A phenylalanine sits among the helices of our target, a DUF6988 family protein from Acidobacteriaceae, and side chains from two helices of an 85-residue minibinder gather around it.

Here is the target: MQSVKPILGKHGFPADGRTLTVIGFISWLIEHHESILLLVMHDMVGSASALLRPVVEGSYRALWVNLPATDAEVKKFNERDEIDLRFGEIAAVLDTTYGMEGFFQKLKDRTWKHLNSYTHGGMQQIGRRFVKNEVANNYSEAEIYEMTTTATTIILLTVSFFLKRHGHMDSGDEIQSRLETYGANGDGKKAEAQPEAGG

And here is the starting binder: SKEELKRAILRYLLSDGDEGEEEFEKALKEIEKEDPELAELIKKAKKAKKKVQKEENSGGQSSNFFVLMTLIATVFFALLKWISR

Co-folded model of the target and the binder:
């Protein structure tokens, strides 16, 4: 995926605490997304999958600060690193705020099931991935694709909502175009990992 | 209204079953009159939803769930753009 940094860099943003906090989240999310992709490229999928939950949680918190958080709540978060909502409550607030009709709740619930399967699922799940004589990275190509697609989608969604909050609709449309590219790949053809003999 | 049509599209796509399918199909017809490319994108998301439903009804979790969520996010932003015209 191309970096979103050039799109963000086209604009000046207000230097208020809310806006700076969301920019800080987005900067952090971009770095972790690039780390996931780099780790996958180096066949370090276990490490990459460990970063997915922080990316999803960070995206949800960024979106919460972006719009639904009150100024007092943002100030409290900036000063104390506290959000008085559980993660599931944040997800519900995001669905109401952004009008996504349960998207954030559904994504959270299902992502947690998949993350338990990848990163710290029970020993039975880890054992099922071993072939005898092999203690290795047993993530399928489909699982790798789903992990990278999830991270990419939630980050692009976060950046798009941030840009739209600030009235940058053309840049938001460019982000949407990148989402459409990923959506098209999921419809007709899976992006396969490179075909390699013996796996 | 366009907002009601957007809501009908998203509710169906995000549902676990067939609830809201009638309202979805009505909304899709209205959108297709105005924006056939958006209607085709929504049809792709419906197809992905049906695939996820079928795979999960056969037991286990569908590997296509996150593909569906990406398509739903894409549909959402396309609907927002359509509403803002």
């Amino acid at each position: 995926m191309q970096s979103v940094k050039p799109i963000l860099g086209k604009h000046g943003f207000p230097a208020d605490g809310r806006t700076l906090t969301v920019i800080g989240f987005i900067s952090w999310l971009i770095e972790h997304h690039e780390s996931i992709l780099l780790l996958v490229m180096h066949d370090m999928v276990g490490s990459a999958s460990a970063l997915l939950r922080p990316v999803v949680e960070g995206s949800y918190r960024a979106l919460w600060v972006n719009l639904p958080a009150t100024d007092a709540e943002v100030k409290k978060f900036n000063e104390r690193d506290e959000i008085d909502l559980r993660f599931g409550e944040i997800a519900a607030v995001l669905d109401t705020t952004y009008g996504m009709e349960g998207f954030f709740q559904k994504l959270k619930d299902r992502t947690w099931k998949h993350l338990n399967s990848y990163t710290h699922g029970g020993m039975q799940q880890i054992g099922r991935r071993f072939v005898k004589n092999e203690v290795a990275n047993n993530y399928s190509e489909a699982e790798i694709y789903e992990m990278t697609t999830t991270a990419t989608t939630i980050i692009l969604l976060t950046v798009s909502f941030f840009l739209k909050r600030h009235g940058h609709m053309d840049s938001g449309d460019e982000i949407q175009s990148r989402l459409e590219t990923y959506g098209a790949n999921g419809d007709g053809k899976k992006a396969e990992a490179q075909p390699e003999a013996g796996g | 209204s366009k907002e009601e049509l957007k809501r009908a599209i998203l509710r169906y796509l995000l549902s676990d079953g067939d609830e809201g399918e009638e309202e979805f199909e009505k909304a899709l017809k209205e959108i297709e009159k105005e924006d056939p490319e958006l209607a085709e994108l929504i049809k792709k998301a419906k197809k992905a939803k049906k695939k996820v439903q079928k795979e999960e009804n056969s037991g286990g979790q569908s590997s296509n769930f996150f593909v569906l969520m990406t398509l739903i996010a894409t549909v959402f932003f396309a609907l927002l753009k359509w509403i803002s015209r």

That residue is the target's Phe103. Binder helix 1 meets it beside the target's Glu101, while helix 4 runs past it toward Leu157 and Phe161. Every structure and outcome here comes from computer prediction, with nothing measured in an assay. Mutations are always in the binder, and each mutant is built on and compared with the current lead, initially the starting design.

## Leu10Asp + Ala73Leu

Leu10 rests against the target's Glu101, and Ala73 against its Phe103 and Leu157. Changing both is predicted to weaken binding severely. The binder shifts: Asp10 meets the target's Phe103, Leu73 moves to its Thr153 and Ile154, and binder Asp16 loses a salt bridge to target Lys106. Crowding at 73 or a misplaced charge at 10 could be responsible.

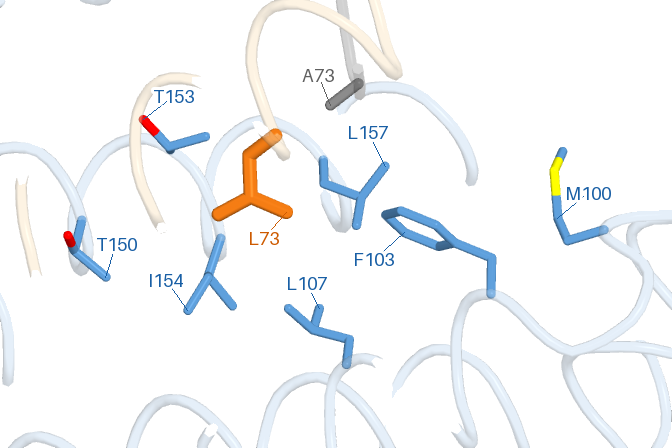
Ala73Leu near Phe103, Thr153, Ile154 and Leu157, with the old side chain gray, the new one orange and target residues blue. These views use one predicted model apiece and draw its polar contacts as dashes; only those that persist from model to model count as bonds in the text.

## Glu56Arg + Leu71Met

Glu56 forms a salt bridge with the target's Arg110, while Leu71 has no lasting partner. Predicted affinity hardly moves, so we keep the lead. Arg56 gives up the bridge and Met71 only grazes the target's Gly183, which suggests this charge pair is dispensable.

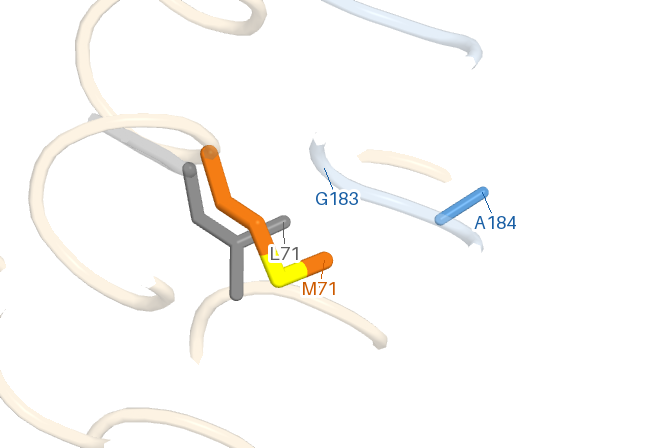
Leu71Met beside the target's Gly183 and Ala184.

## Gln61Phe + Lys81Asn

Gln61, in a loop, lies against the target's Arg110 and hydrogen-bonds to its His114. Lys81 pairs with the target's Asp173. The modelled interaction stays about the same, and neither mutation is kept. Phe61 contacts the target's Arg110, His114 and Glu146, while Asn81 just brushes Asp173. New packing may offset the lost polar bonds, or those bonds may matter little.

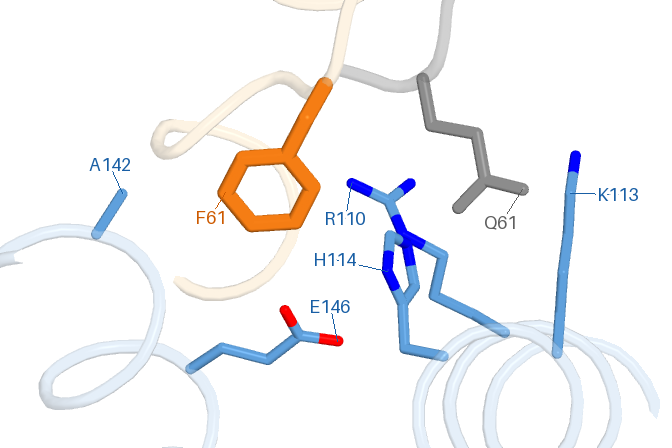
Gln61Phe near the target's Arg110, His114 and Glu146.

## Lys6Tyr + Thr74Asp

Lys6 skims the target's Gly99, and Thr74 touches its Glu180. This pair is expected to hurt binding, even though Tyr6 and Asp74 hydrogen-bond to the backbones of those same partners. Placing an aspartate beside a glutamate may cost more than the bonds return, though we cannot exclude an effect of the tyrosine.

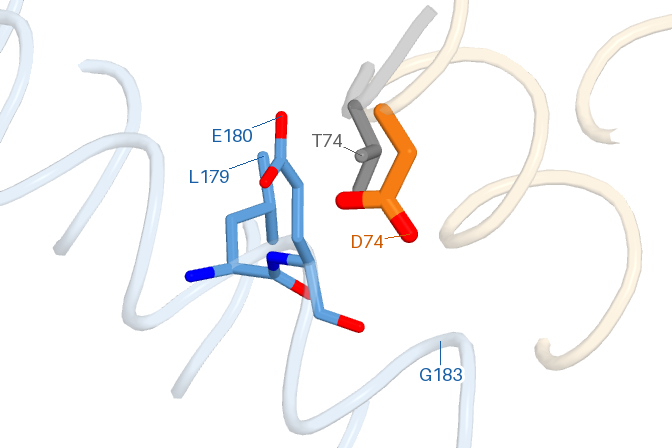
Thr74Asp beside the target's Leu179, Glu180 and Gly183.

## Phe76Pro + Lys81Arg

Phe76 lies against the target's Met100 and Phe161, and Lys81 bridges to its Asp173. Predicted affinity decreases sharply. Pro76 retains only Met100, and Arg81 makes glancing contact with the target's Asp173 and Gln176. I suspect the proline, which removes an aromatic ring and interrupts backbone hydrogen bonding well inside helix 4.

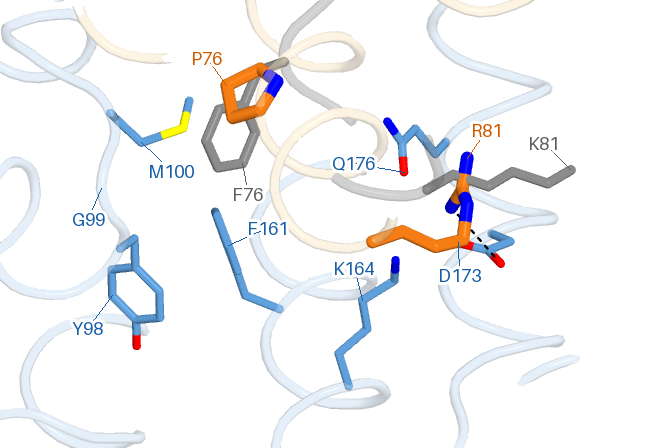
Phe76Pro + Lys81Arg with the target's Met100, Phe161, Asp173 and Gln176.

## Phe66Pro + Thr74Phe

Phe66 contacts the target's Leu107, Thr111, Glu146 and Thr150, while Thr74 touches its Glu180. Together these mutations are predicted to strengthen binding, and this mutant becomes the current lead.

Pro66 settles against the target's Tyr145, Glu146 and Thr149, and Phe74 spreads over its Gln176, Leu179 and Glu180. Binder Thr70 and Ala73 also reach the target's Gly183 and Leu179, respectively. Proline is easier to accommodate near the start of a helix, as here, and the pair may let helix 4 seat more closely.

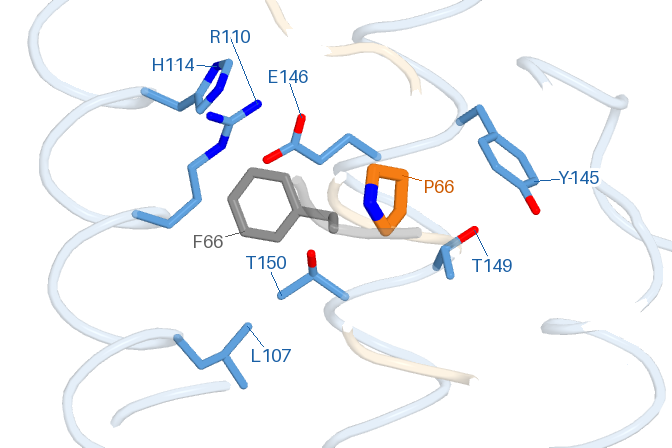
Phe66Pro among the target's Leu107, Tyr145, Glu146, Thr149 and Thr150.

## Lys51Asn + Ala73Leu

In the new lead, Lys51 bridges to the target's Asp187, and Ala73 nestles against its Phe103, Leu157 and Leu179. The modelled interaction gets weaker. Asn51 has no stable partner, Leu73 trades Leu179 for the target's Thr153, and binder Thr70 loses its hydrogen bond to that threonine. Leucine at 73 has again come with a setback, plausibly because space is tight.

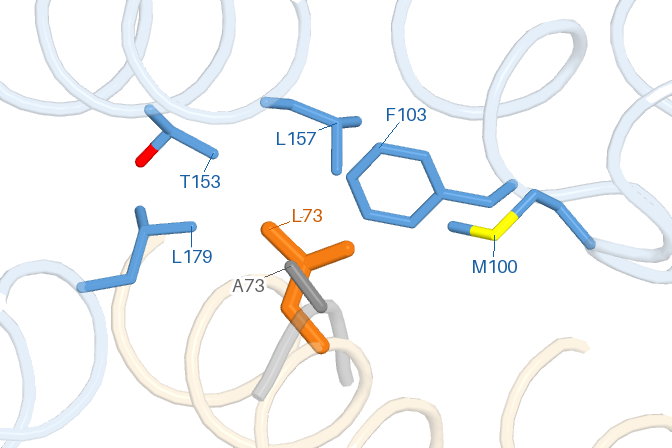
Ala73Leu facing the target's Phe103, Thr153, Leu157 and Leu179.

## Leu80Trp + Lys81Ser

Leu80 makes no persistent contact, and Lys81 pairs with the target's Asp173. The combination is predicted to impair binding. Trp80 reaches the target's Phe161 and Lys164, but Ser81 lets go, and the bridge from binder Lys51 disappears too. The added bulk apparently fails to compensate, or may itself fit poorly.

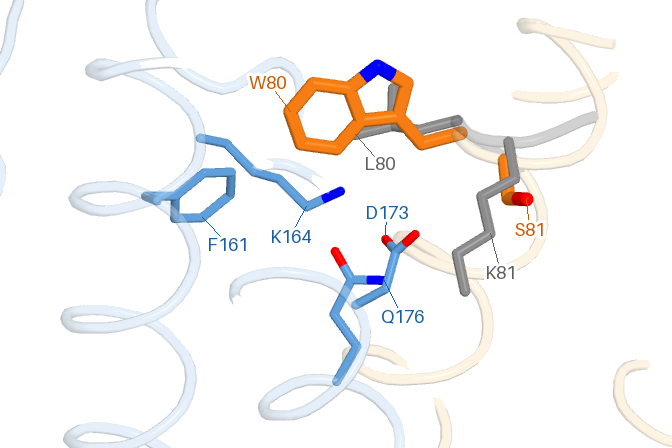
Leu80Trp + Lys81Ser near the target's Phe161, Lys164 and Asp173.

## Leu14Val + Phe77Ser

Leu14 lies along the target's Glu101, Gly102 and Phe103, with a backbone hydrogen bond to its Lys106. Phe77 occupies a pocket formed by the target's Leu157, Ser160, Phe161, Gln176 and Leu179. With both made smaller, predicted affinity decreases. Val14 preserves the leucine's contacts, whereas Ser77 keeps only Gln176, so the vacated pocket is the likelier cause.

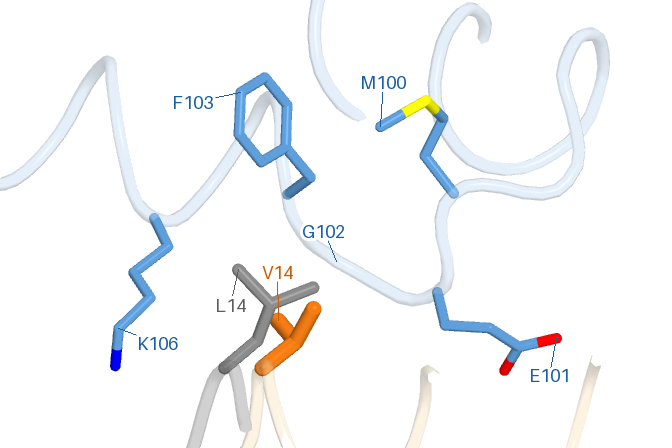
Leu14Val beside the target's Glu101, Gly102, Phe103 and Lys106.

## Phe65Trp + Ala73Glu

Phe65 leans on the target's Lys106 and Arg110, and Ala73 on its Phe103, Leu157 and Leu179. These mutations are expected to hurt binding. Trp65 leaves Lys106 for the target's Leu107 and Thr111, keeping Arg110. Glu73 retains the alanine's neighbours and hydrogen-bonds to the backbone of Leu157, but a large, charged side chain is probably costly in such oily surroundings.

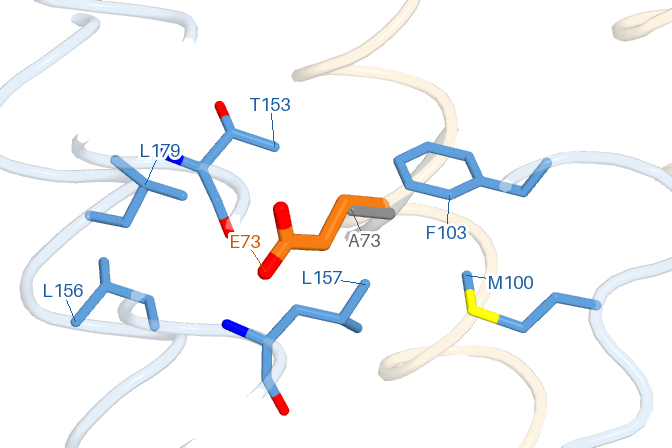
Ala73Glu among the target's Phe103, Leu157 and Leu179.

## Phe77His + Leu80Tyr

Phe77 sits in the pocket by the target's Leu157 and Phe161, while Leu80 has no regular partner. The modelled interaction gets much weaker. Tyr80 finds no partner either, and His77 hydrogen-bonds to the target's Lys164 and Asp173 while leaving Leu157, Phe161 and Leu179. Polar bonds seem a poor exchange for that hydrophobic packing.

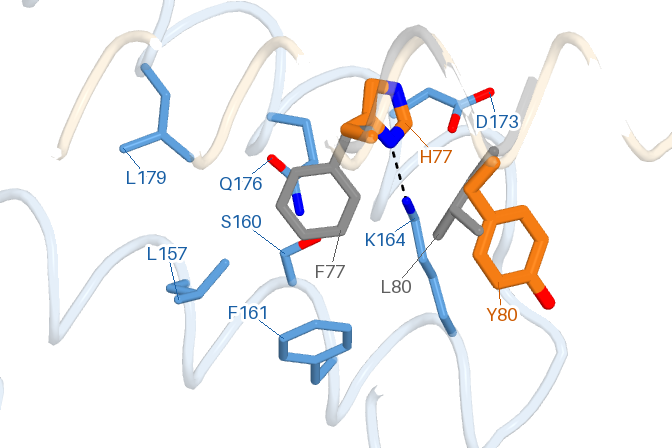
Phe77His + Leu80Tyr with the target's Leu157, Phe161, Lys164 and Asp173.

## Phe77Tyr + Lys81Leu

We start from Phe77 in the same pocket and Lys81 bridging to the target's Asp173. This mutant is predicted to weaken binding greatly. Leu81 touches the target's Met169 instead, and Tyr77 lies against its Ser160, Gly172 and Gln176, away from the hydrophobic walls. Tyrosine adds only a hydroxyl, but the pocket may have no place for it.

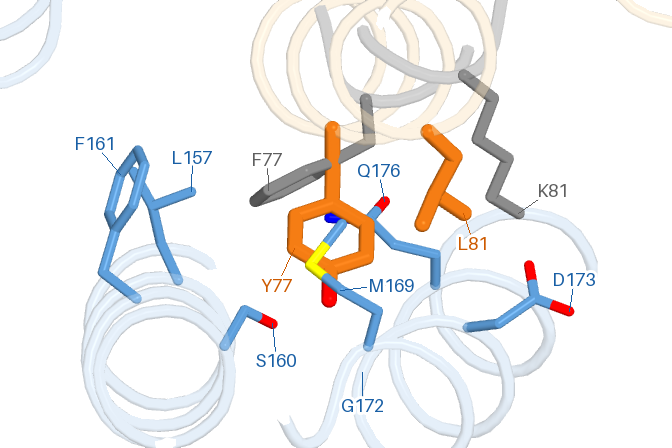
Phe77Tyr + Lys81Leu near the target's Leu157, Ser160, Met169, Gly172 and Gln176.

## Gln61Glu + Val67Thr

In the current lead, Gln61 only brushes the target's His114, and Val67 rests on its Tyr145 and Gly186. Predicted affinity increases, and we carry both mutations forward.

Glu61 lies against the target's Arg110 and hydrogen-bonds to His114, a basic neighbourhood that should suit an acid. Thr67 keeps valine's branched shape while hydrogen-bonding to Tyr145 and the backbone of Gly186. Either mutation could supply the gain. The bridge from binder Lys51 is lost here too, so it appears unnecessary.

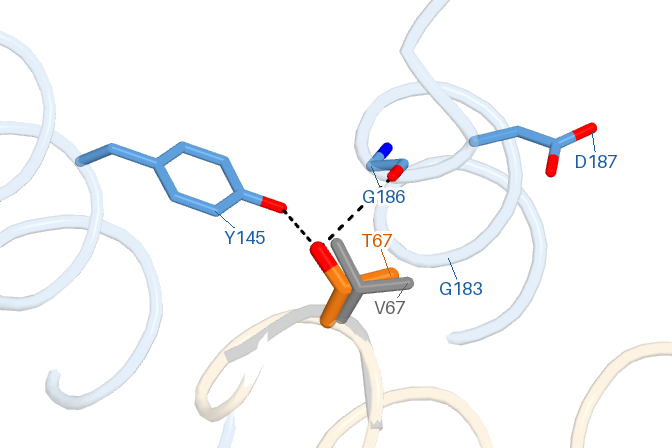
Val67Thr beside the target's Tyr145 and Gly186.

## Thr67Ser + Phe74Val

Thr67 hydrogen-bonds to the target's Tyr145 and Gly186, and Phe74 covers its Gln176, Leu179 and Glu180. Predicted binding is essentially unchanged, so the lead stands. Ser67 touches Tyr145 without either hydrogen bond, and Val74 keeps Leu179 and Glu180. Perhaps neither those bonds nor the ring is essential.

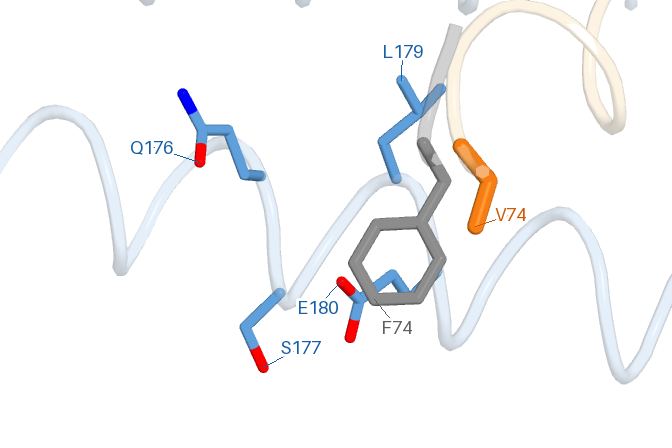
Phe74Val near the target's Gln176, Leu179 and Glu180.

## Arg7Lys + Phe74Ala

Arg7 rests on the target's Glu101, and Phe74 on its Gln176, Leu179 and Glu180. These changes are expected to make little difference to binding, and we keep neither. Lys7 preserves its contact, and even Ala74 reaches Leu179 and Glu180. Bulk at 74 looks optional, hinting that Pro66 mattered in the earlier gain, though it is never tested alone.

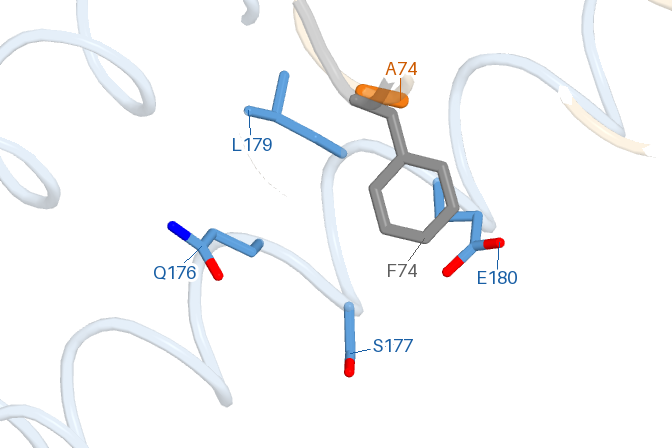
Phe74Ala beside the target's Gln176, Leu179 and Glu180.

## What the target wants

The best design carries Gln61Glu + Phe66Pro + Val67Thr + Thr74Phe. Its interface is confidently modelled, and it is predicted to bind far better than the starting design.

Here is its sequence: SKEELKRAILRYLLSDGDEGEEEFEKALKEIEKEDPELAELIKKAKKAKKKVQKEENSGGESSNFPTLMTLIAFVFFALLKWISR

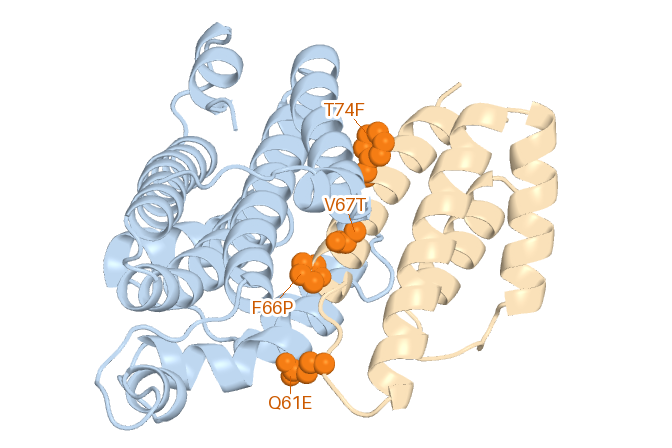
The final complex, with the target pale blue, the binder pale orange and side chains that differ from the start as orange spheres.

Because mutations come in pairs, lessons about single positions are inferences. The predictions favor a hydrophobic face on binder helix 4: Phe77 in the pocket by the target's Leu157, Phe161 and Leu179, Phe76 against its Met100 and Phe161, and a small Ala73 beside its Phe103. Binder Phe65, Met69 and Thr70 continue that contact surface, while Leu10, Arg11 and Leu14 on helix 1 hold the region around the target's Glu101.

Near the start of helix 4, the predictions favor Pro66 and Thr67 by the target's Tyr145, with Glu61 facing its Arg110 and His114. Binder position 74 accepts uncharged side chains of varied size, and the salt bridges from 51 and 56 look expendable. They argue against bulk or charge at 73, polar groups at 77, proline at 76, and probably aspartate at 10 or 74.